Interviewer: The starting design is a 76-residue minibinder: SPYLDAVREILKGDPALGEAVIAYAQELVGRVPGKPSYRDMKRIYKGLKARFGKQLNSFTLAGALYLVAEDVMANR

Its target is a ketosteroid isomerase family protein: MTIANTEHSRITIEGIDEPTISRYFETLNAGEFGQTAGLFAESGTLIAPFEEGVTGREAIEAYLSEEAKGLIAFPRQGTREVFEDGSLQIVVVGKVQTPLFTVNVEWTFRLTPAGQIESVTVKLLANPRELLNLRQFA

The two are predicted to dock like this:
């Protein structure tokens, strides 16, 4: 075992300690989209802003490879709700940085009782004034 | 307009593409009476993606749409 020590950074999200959620962002930011897709249930769905959704691990990996390259997520904090059947809803807020700008984002995860991602919906928290301050992240 | 200026800054690597995105987004938003609902925004986004999706990723298109929509609302 001689994997280089250049693994992606650990992600800590205030209010959320579910390993699946941290690993989603860690693998996404590392561009390891196969591992990101592997966190989903077999019929899991990724719903990007204004999109209808992408279902299934192969389709999700393909989508992320096409659309998420060069994006870095900065999740900050979240809340969780446990349902009677043991499934979870986890809402995370933070930012996504593109090469050109940064935008506030809300992720709503639904986890199966087994801890797999059943769905994640990605929503822009569009505040036009925040979009206008694109280059302030030095 | 500070909103359109932001779109132009986002797309400054290809100014002709930036103006094309602005123009088409203005056309589609302008067809909506009043403030666009989220469902309106999804429909408009699909139009933008169909035309510009090979050139711009979804987050860039969504951001540009939000800025153009805000500009249109500010001028009504």
């Amino acid at each position: 075992m001689t994997i280089a020590n250049t693994e992606h950074s650990r992600i800590t999200i205030e209010g959320i300690d579910e390993p699946t959620i941290s690993r989603y962002f860690e693998t996404l930011n590392a561009g390891e989209f196969g591992q990101t897709a592997g966190l989903f249930a077999e019929s899991g769905t990724l719903i990007a802003p204004f999109e209808e959704g992408v279902t299934g691990r192969e389709a999700i990996e393909a989508y992320l490879s096409e659309e998420a390259k060069g994006l870095i997520a900065f999740p900050r904090q979240g809340t969780r709700e446990v349902f009677e059947d043991g499934s979870l809803q986890i809402v995370v807020v933070g930012k996504v940085q593109t090469p050109l700008f940064t935008v506030n984002v809300e992720w709503t995860f639904r986890l199966t009782p087994a801890g797999q991602i059943e769905s994640v919906t990605v929503k822009l928290l569009a505040n036009p004034r925040e979009l206008l301050n694109l280059r302030q992240f030095a | 307009s500070p909103y359109l200026d932001a779109v132009r800054e986002i797309l400054k690597g290809d100014p002709a593409l930036g103006e094309a995105v602005i123009a088409y987004a203005q056309e589609l938003v302008g067809r909506v009476p009043g403030k666009p609902s989220y469902r309106d925004m999804k429909r408009i986004y699909k139009g933008l993606k169909a035309r510009f999706g090979k050139q711009l990723n979804s987050f860039t298109l969504a951001g540009a749409l939000y800025l153009v929509a805000e500009d249109v609302m500010a001028n009504r």

How does the binder sit?

Designer: Every structure and binding outcome here is computed rather than measured. Binder helix 3 lies against target Phe50, its lysines pairing with nearby glutamates. Helix 4 sets binder Phe59 into a hydrophobic patch including target Val96, Val103 and Leu124, while helix 1 meets target Phe101, Pro128, Leu132 and Leu134. This design is our initial reference.

Interviewer: Does changing binder phenylalanine 59 to methionine outperform the reference?

Designer: No, predicted binding is on par. Methionine keeps target Val103 and Leu124 and gains Phe101, but leaves the rest of the patch. A flexible hydrophobic chain apparently substitutes adequately. Phenylalanine stays.

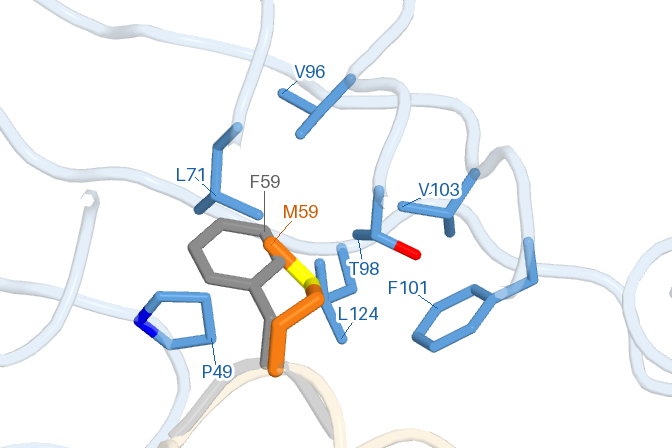
Phenylalanine 59 to methionine, with the old side chain gray, the new orange, and target residues including Phe101, Val103 and Leu124 blue. In every panel, a dashed line is a polar contact in that particular model; the text counts only contacts that most of the models share.

Interviewer: Should glutamate 70 to methionine make binding worse?

Designer: No, it should bind about the same. Either side chain rests against target Pro128, suggesting the charge matters little there.

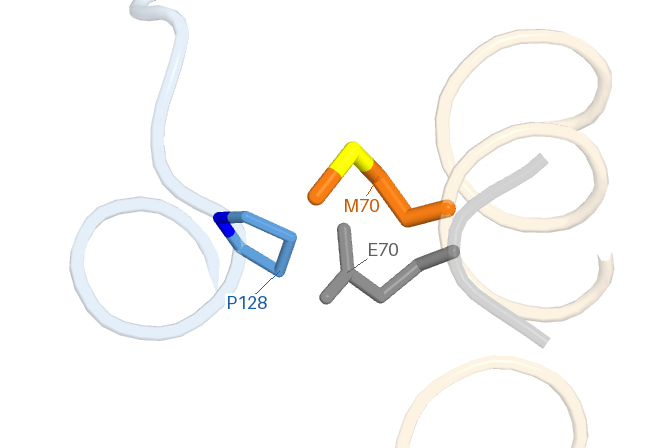
Glutamate 70 to methionine, beside target Pro128.

Interviewer: How would you classify glycine 63 to valine: affinity-enhancing, affinity-reducing or neutral?

Designer: Strongly affinity-enhancing, by prediction. Glycine in helix 4 only grazes target Leu124, whereas valine meets Phe101, Val103 and Leu124, probably filling a hydrophobic gap. Binder Phe59 also gains target Thr98 and Phe101, though binder Lys49 loses its salt bridge to target Glu67. This candidate becomes the reference.

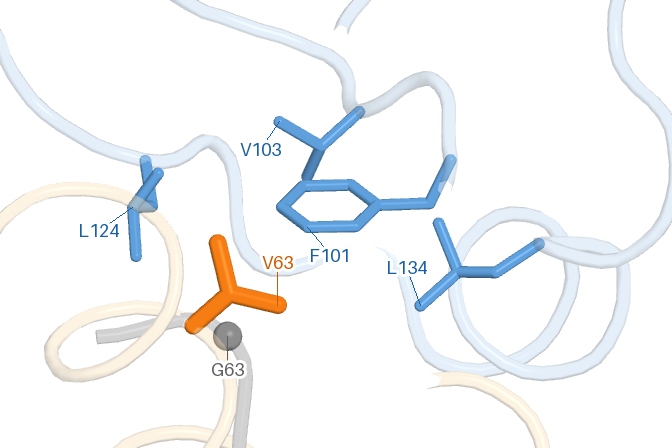
Glycine 63 to valine, among target Phe101, Val103, Leu124 and Leu134.

Interviewer: Is alanine 62 to leucine neutral?

Designer: No, it is predicted to be very detrimental. Alanine touches target Phe50, and leucine adds Pro49 and Leu124, but neighbouring binder Val63 loses target Val103 and Leu124. The extra bulk may keep helix 4 from seating closely.

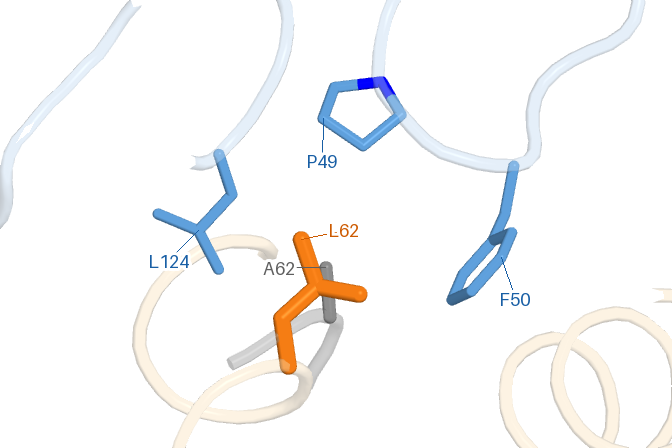
Alanine 62 to leucine, near target Pro49, Phe50 and Leu124.

Interviewer: Is it correct that phenylalanine 59 to tyrosine outperforms the reference?

Designer: No, it is expected to underperform. The ring retains target Pro49, Leu71, Val96 and Leu124 but loses Thr98, Phe101 and Val103. Its added hydroxyl probably suits this greasy patch poorly.

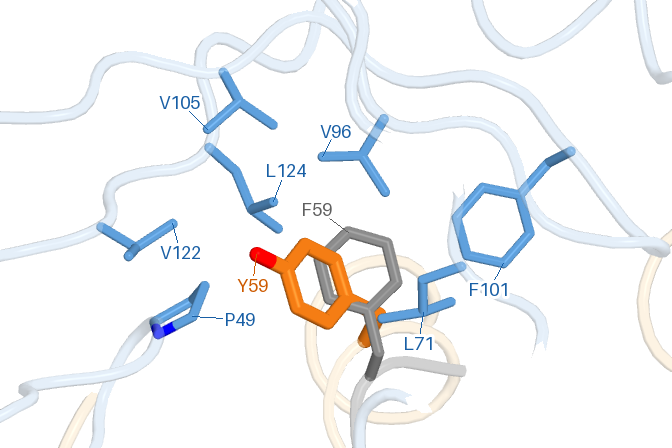
Phenylalanine 59 to tyrosine, with target Pro49, Leu71, Val96 and Leu124.

Interviewer: Should phenylalanine 59 to aspartate weaken binding?

Designer: Yes, the prediction is far worse. Aspartate gives up the ring's hydrophobic contacts and merely brushes target Glu67, Leu71 and Phe101. Placing a negative charge in a nonpolar site near a glutamate is likely costly.

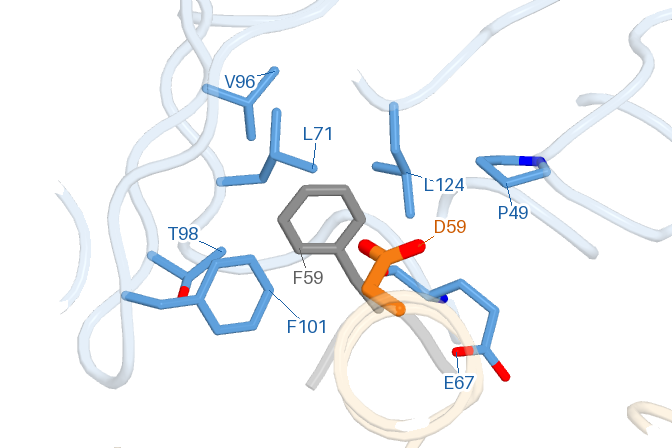
Phenylalanine 59 to aspartate, with target Glu67, Leu71 and Phe101.

Interviewer: Classify lysine 42 to alanine together with alanine 62 to isoleucine.

Designer: Strongly affinity-reducing, as modelled. In helix 3, Ala42 keeps target Phe50 but loses the salt bridge to Glu52. Ile62 adds target Pro49 and Leu124, while binder Val63 loses target Val103 and Leu124. That echoes leucine at 62 and suggests crowding, but this candidate cannot separate the two edits.

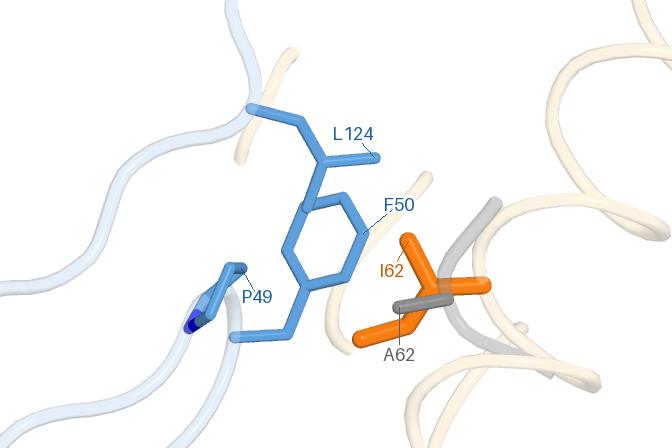
Alanine 62 to isoleucine, near target Pro49, Phe50 and Leu124.

Interviewer: Is tyrosine 45 to valine a neutral edit?

Designer: No, it is computed to be detrimental. This helix 3 tyrosine lies against target Phe50 and Glu51, hydrogen bonding to the latter. Valine keeps only Phe50 and seems too short to cover both.

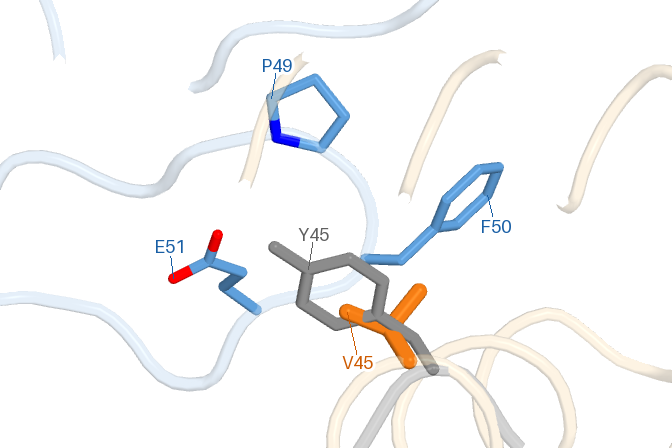
Tyrosine 45 to valine, beside target Pro49, Phe50 and Glu51.

Interviewer: Does serine 58 to asparagine beat the reference?

Designer: No, predicted performance is level. Both make a backbone hydrogen bond with target Glu67. Asparagine trades serine's other bond to that residue for bonds to target Glu51 and Tyr63, while binder Lys49 loses its salt bridge to target Glu51. The gains and losses may cancel.

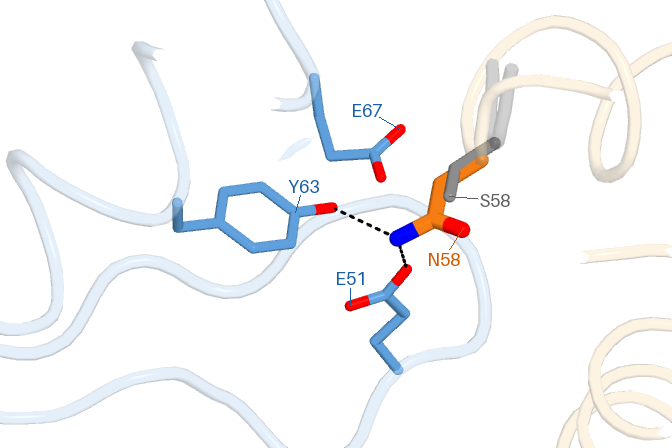
Serine 58 to asparagine, with target Glu51, Tyr63 and Glu67.

Interviewer: Should a candidate changing methionine 41 to phenylalanine bind worse?

Designer: Yes, worse is the prediction. Either helix 3 residue touches target Phe50, so the ring gains no new partner, and binder Tyr66 loses target Leu124. Flexible methionine may simply fit better.

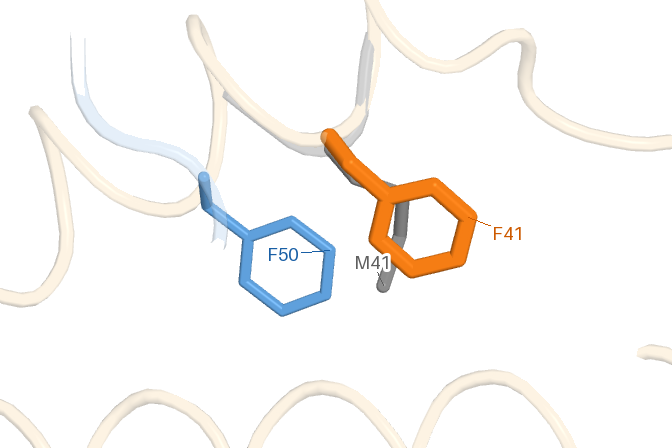
Methionine 41 to phenylalanine, beside target Phe50.

Interviewer: How do you classify isoleucine 10 to valine, in helix 1?

Designer: Affinity-reducing, by prediction. Valine still meets target Phe101, but binder Val63 loses target Val103, and binder Tyr66 loses target Leu124. Removing a carbon may loosen the surrounding packing.

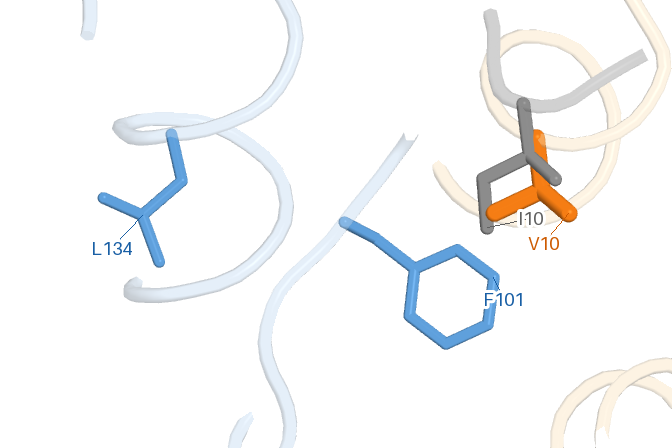
Isoleucine 10 to valine, near target Phe101 and Leu134.

Interviewer: Is isoleucine 10 to leucine neutral?

Designer: No, modelled binding is far worse. Leucine keeps target Phe101 and adds Leu100, while binder Val63 loses target Val103. Branching may matter, but the contacts don't explain so large a drop.

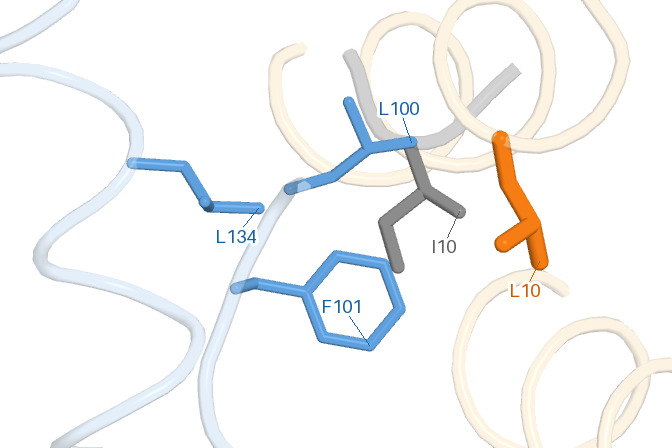
Isoleucine 10 to leucine, near target Leu100, Phe101 and Leu134.

Interviewer: Does asparagine 57 to leucine outperform the reference?

Designer: No, it is predicted to be on par. In this loop, asparagine skims target Glu67 and leucine skims Lys69 and Leu71, so neither engages firmly. New helix 1 contacts may offset losses along helix 4.

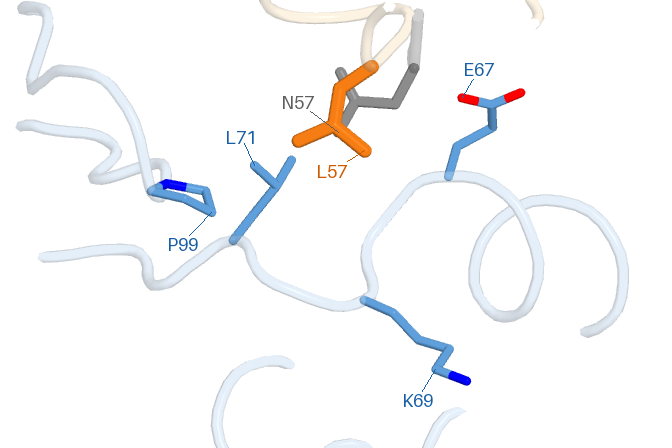
Asparagine 57 to leucine, with target Glu67, Lys69 and Leu71.

Interviewer: Should tyrosine 45 to histidine make binding worse?

Designer: No, it is expected to bind better. Histidine loses the hydrogen bond to target Glu51 yet, unlike valine, still covers both Phe50 and Glu51. A compact polar ring may suit this spot, although the contacts don't explain the gain. His45 joins Val63 in the reference.

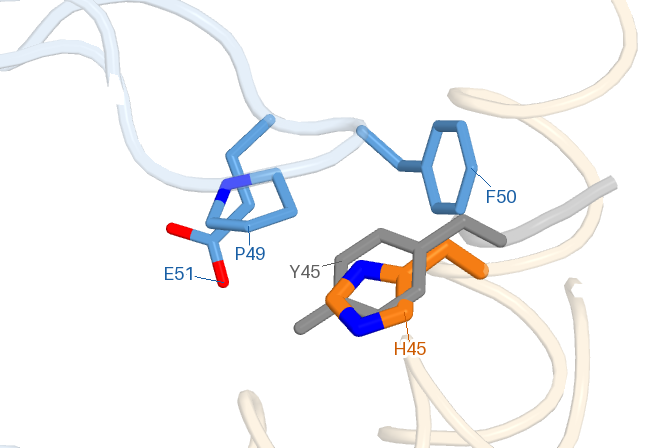
Tyrosine 45 to histidine, beside target Pro49, Phe50 and Glu51.

Interviewer: Classify asparagine 57 to lysine combined with phenylalanine 59 to leucine.

Designer: Affinity-enhancing, as computed. Lys57 replaces glancing contacts with a hydrogen bond to the backbone of target Glu66 and lies along Glu67, where positive charge plausibly helps. Leu59 remains hydrophobic but keeps only target Phe101, while binder Val63 regains target Val103. Neither edit can be credited alone, and both enter the reference.

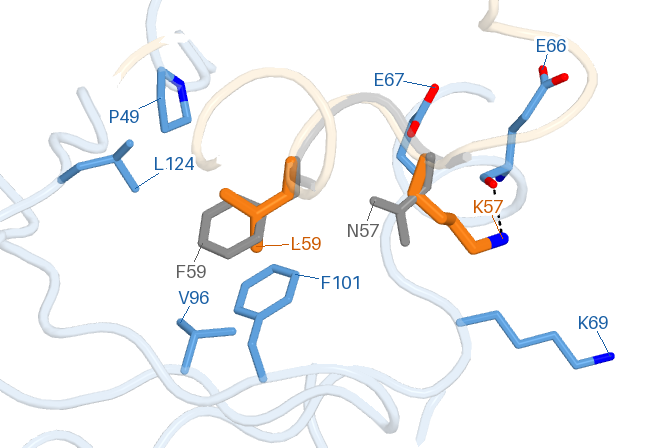
Asparagine 57 to lysine and phenylalanine 59 to leucine, with target Glu66, Glu67 and Phe101.

Interviewer: Is lysine 57 to glutamine with tyrosine 66 to valine neutral?

Designer: Yes, it is predicted to be neutral. Gln57 hydrogen bonds to the target backbone at Glu67 and Lys69 instead of Glu66. In helix 4, Val66 exchanges tyrosine's contact and hydrogen bond with target Ala126 for contacts with Phe50 and Leu131. These trades may balance, and the reference stays.

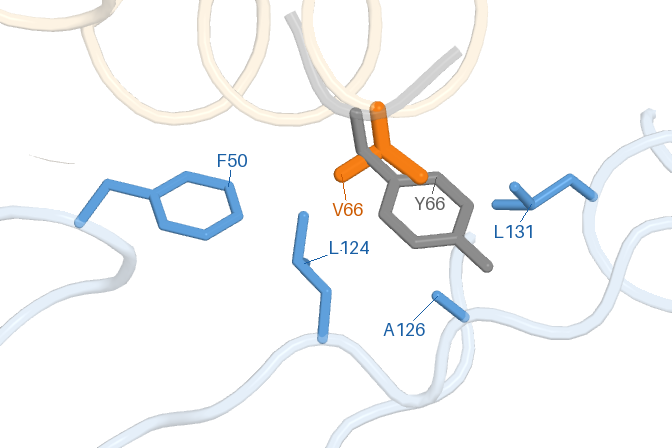
Tyrosine 66 to valine, among target Phe50, Leu124, Ala126 and Leu131.

Interviewer: Does tyrosine 38 to threonine outperform the reference?

Designer: No, modelled performance is similar. This helix 3 tyrosine touches target Phe50 and hydrogen bonds to its backbone, whereas threonine makes no lasting contact. Binder Tyr66 picks up target Phe50, perhaps compensating.

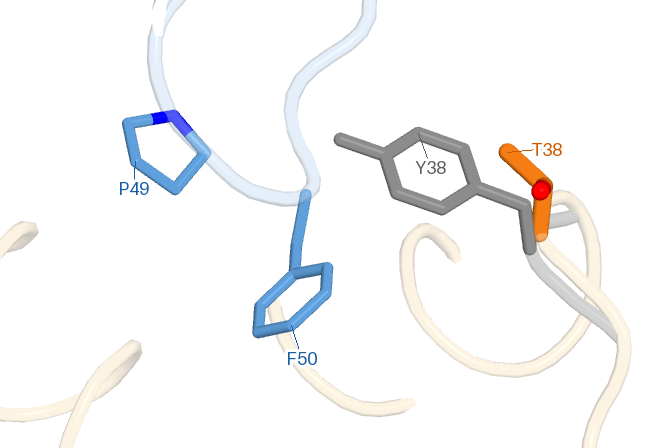
Tyrosine 38 to threonine, near target Pro49 and Phe50.

Interviewer: Which candidate ranks best overall?

Designer: The one carrying His45, Lys57, Leu59 and Val63. It is predicted to bind far better than the start, with a confidently modelled interface: SPYLDAVREILKGDPALGEAVIAYAQELVGRVPGKPSYRDMKRIHKGLKARFGKQLKSLTLAVALYLVAEDVMANR

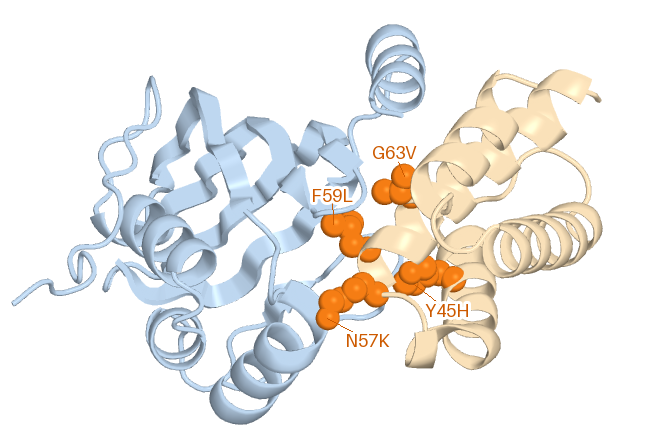
The whole final complex, with the target pale blue, the binder pale orange and side chains that differ from the start as orange spheres.

Interviewer: What does this target want from a binder?

Designer: The predictions most clearly favor valine over glycine at binder position 63, against target Phe101, Val103 and Leu124. Around it, they favor a small alanine at 62, isoleucine at 10 and a nonpolar side chain at 59, which need not be aromatic.

Against target Phe50 and its neighbouring glutamates, they favor binder Met41 and His45, and the best candidate keeps salt bridges from Lys42 and Lys49. Lysine or glutamine at 57 can reach the target backbone, though each appears only alongside another edit. Binder positions 38, 58 and 70 look more tolerant.

They disfavor bulk at 62, a hydroxyl or negative charge at 59, phenylalanine at 41, valine at 45, and even the conservative swaps to valine or leucine at 10.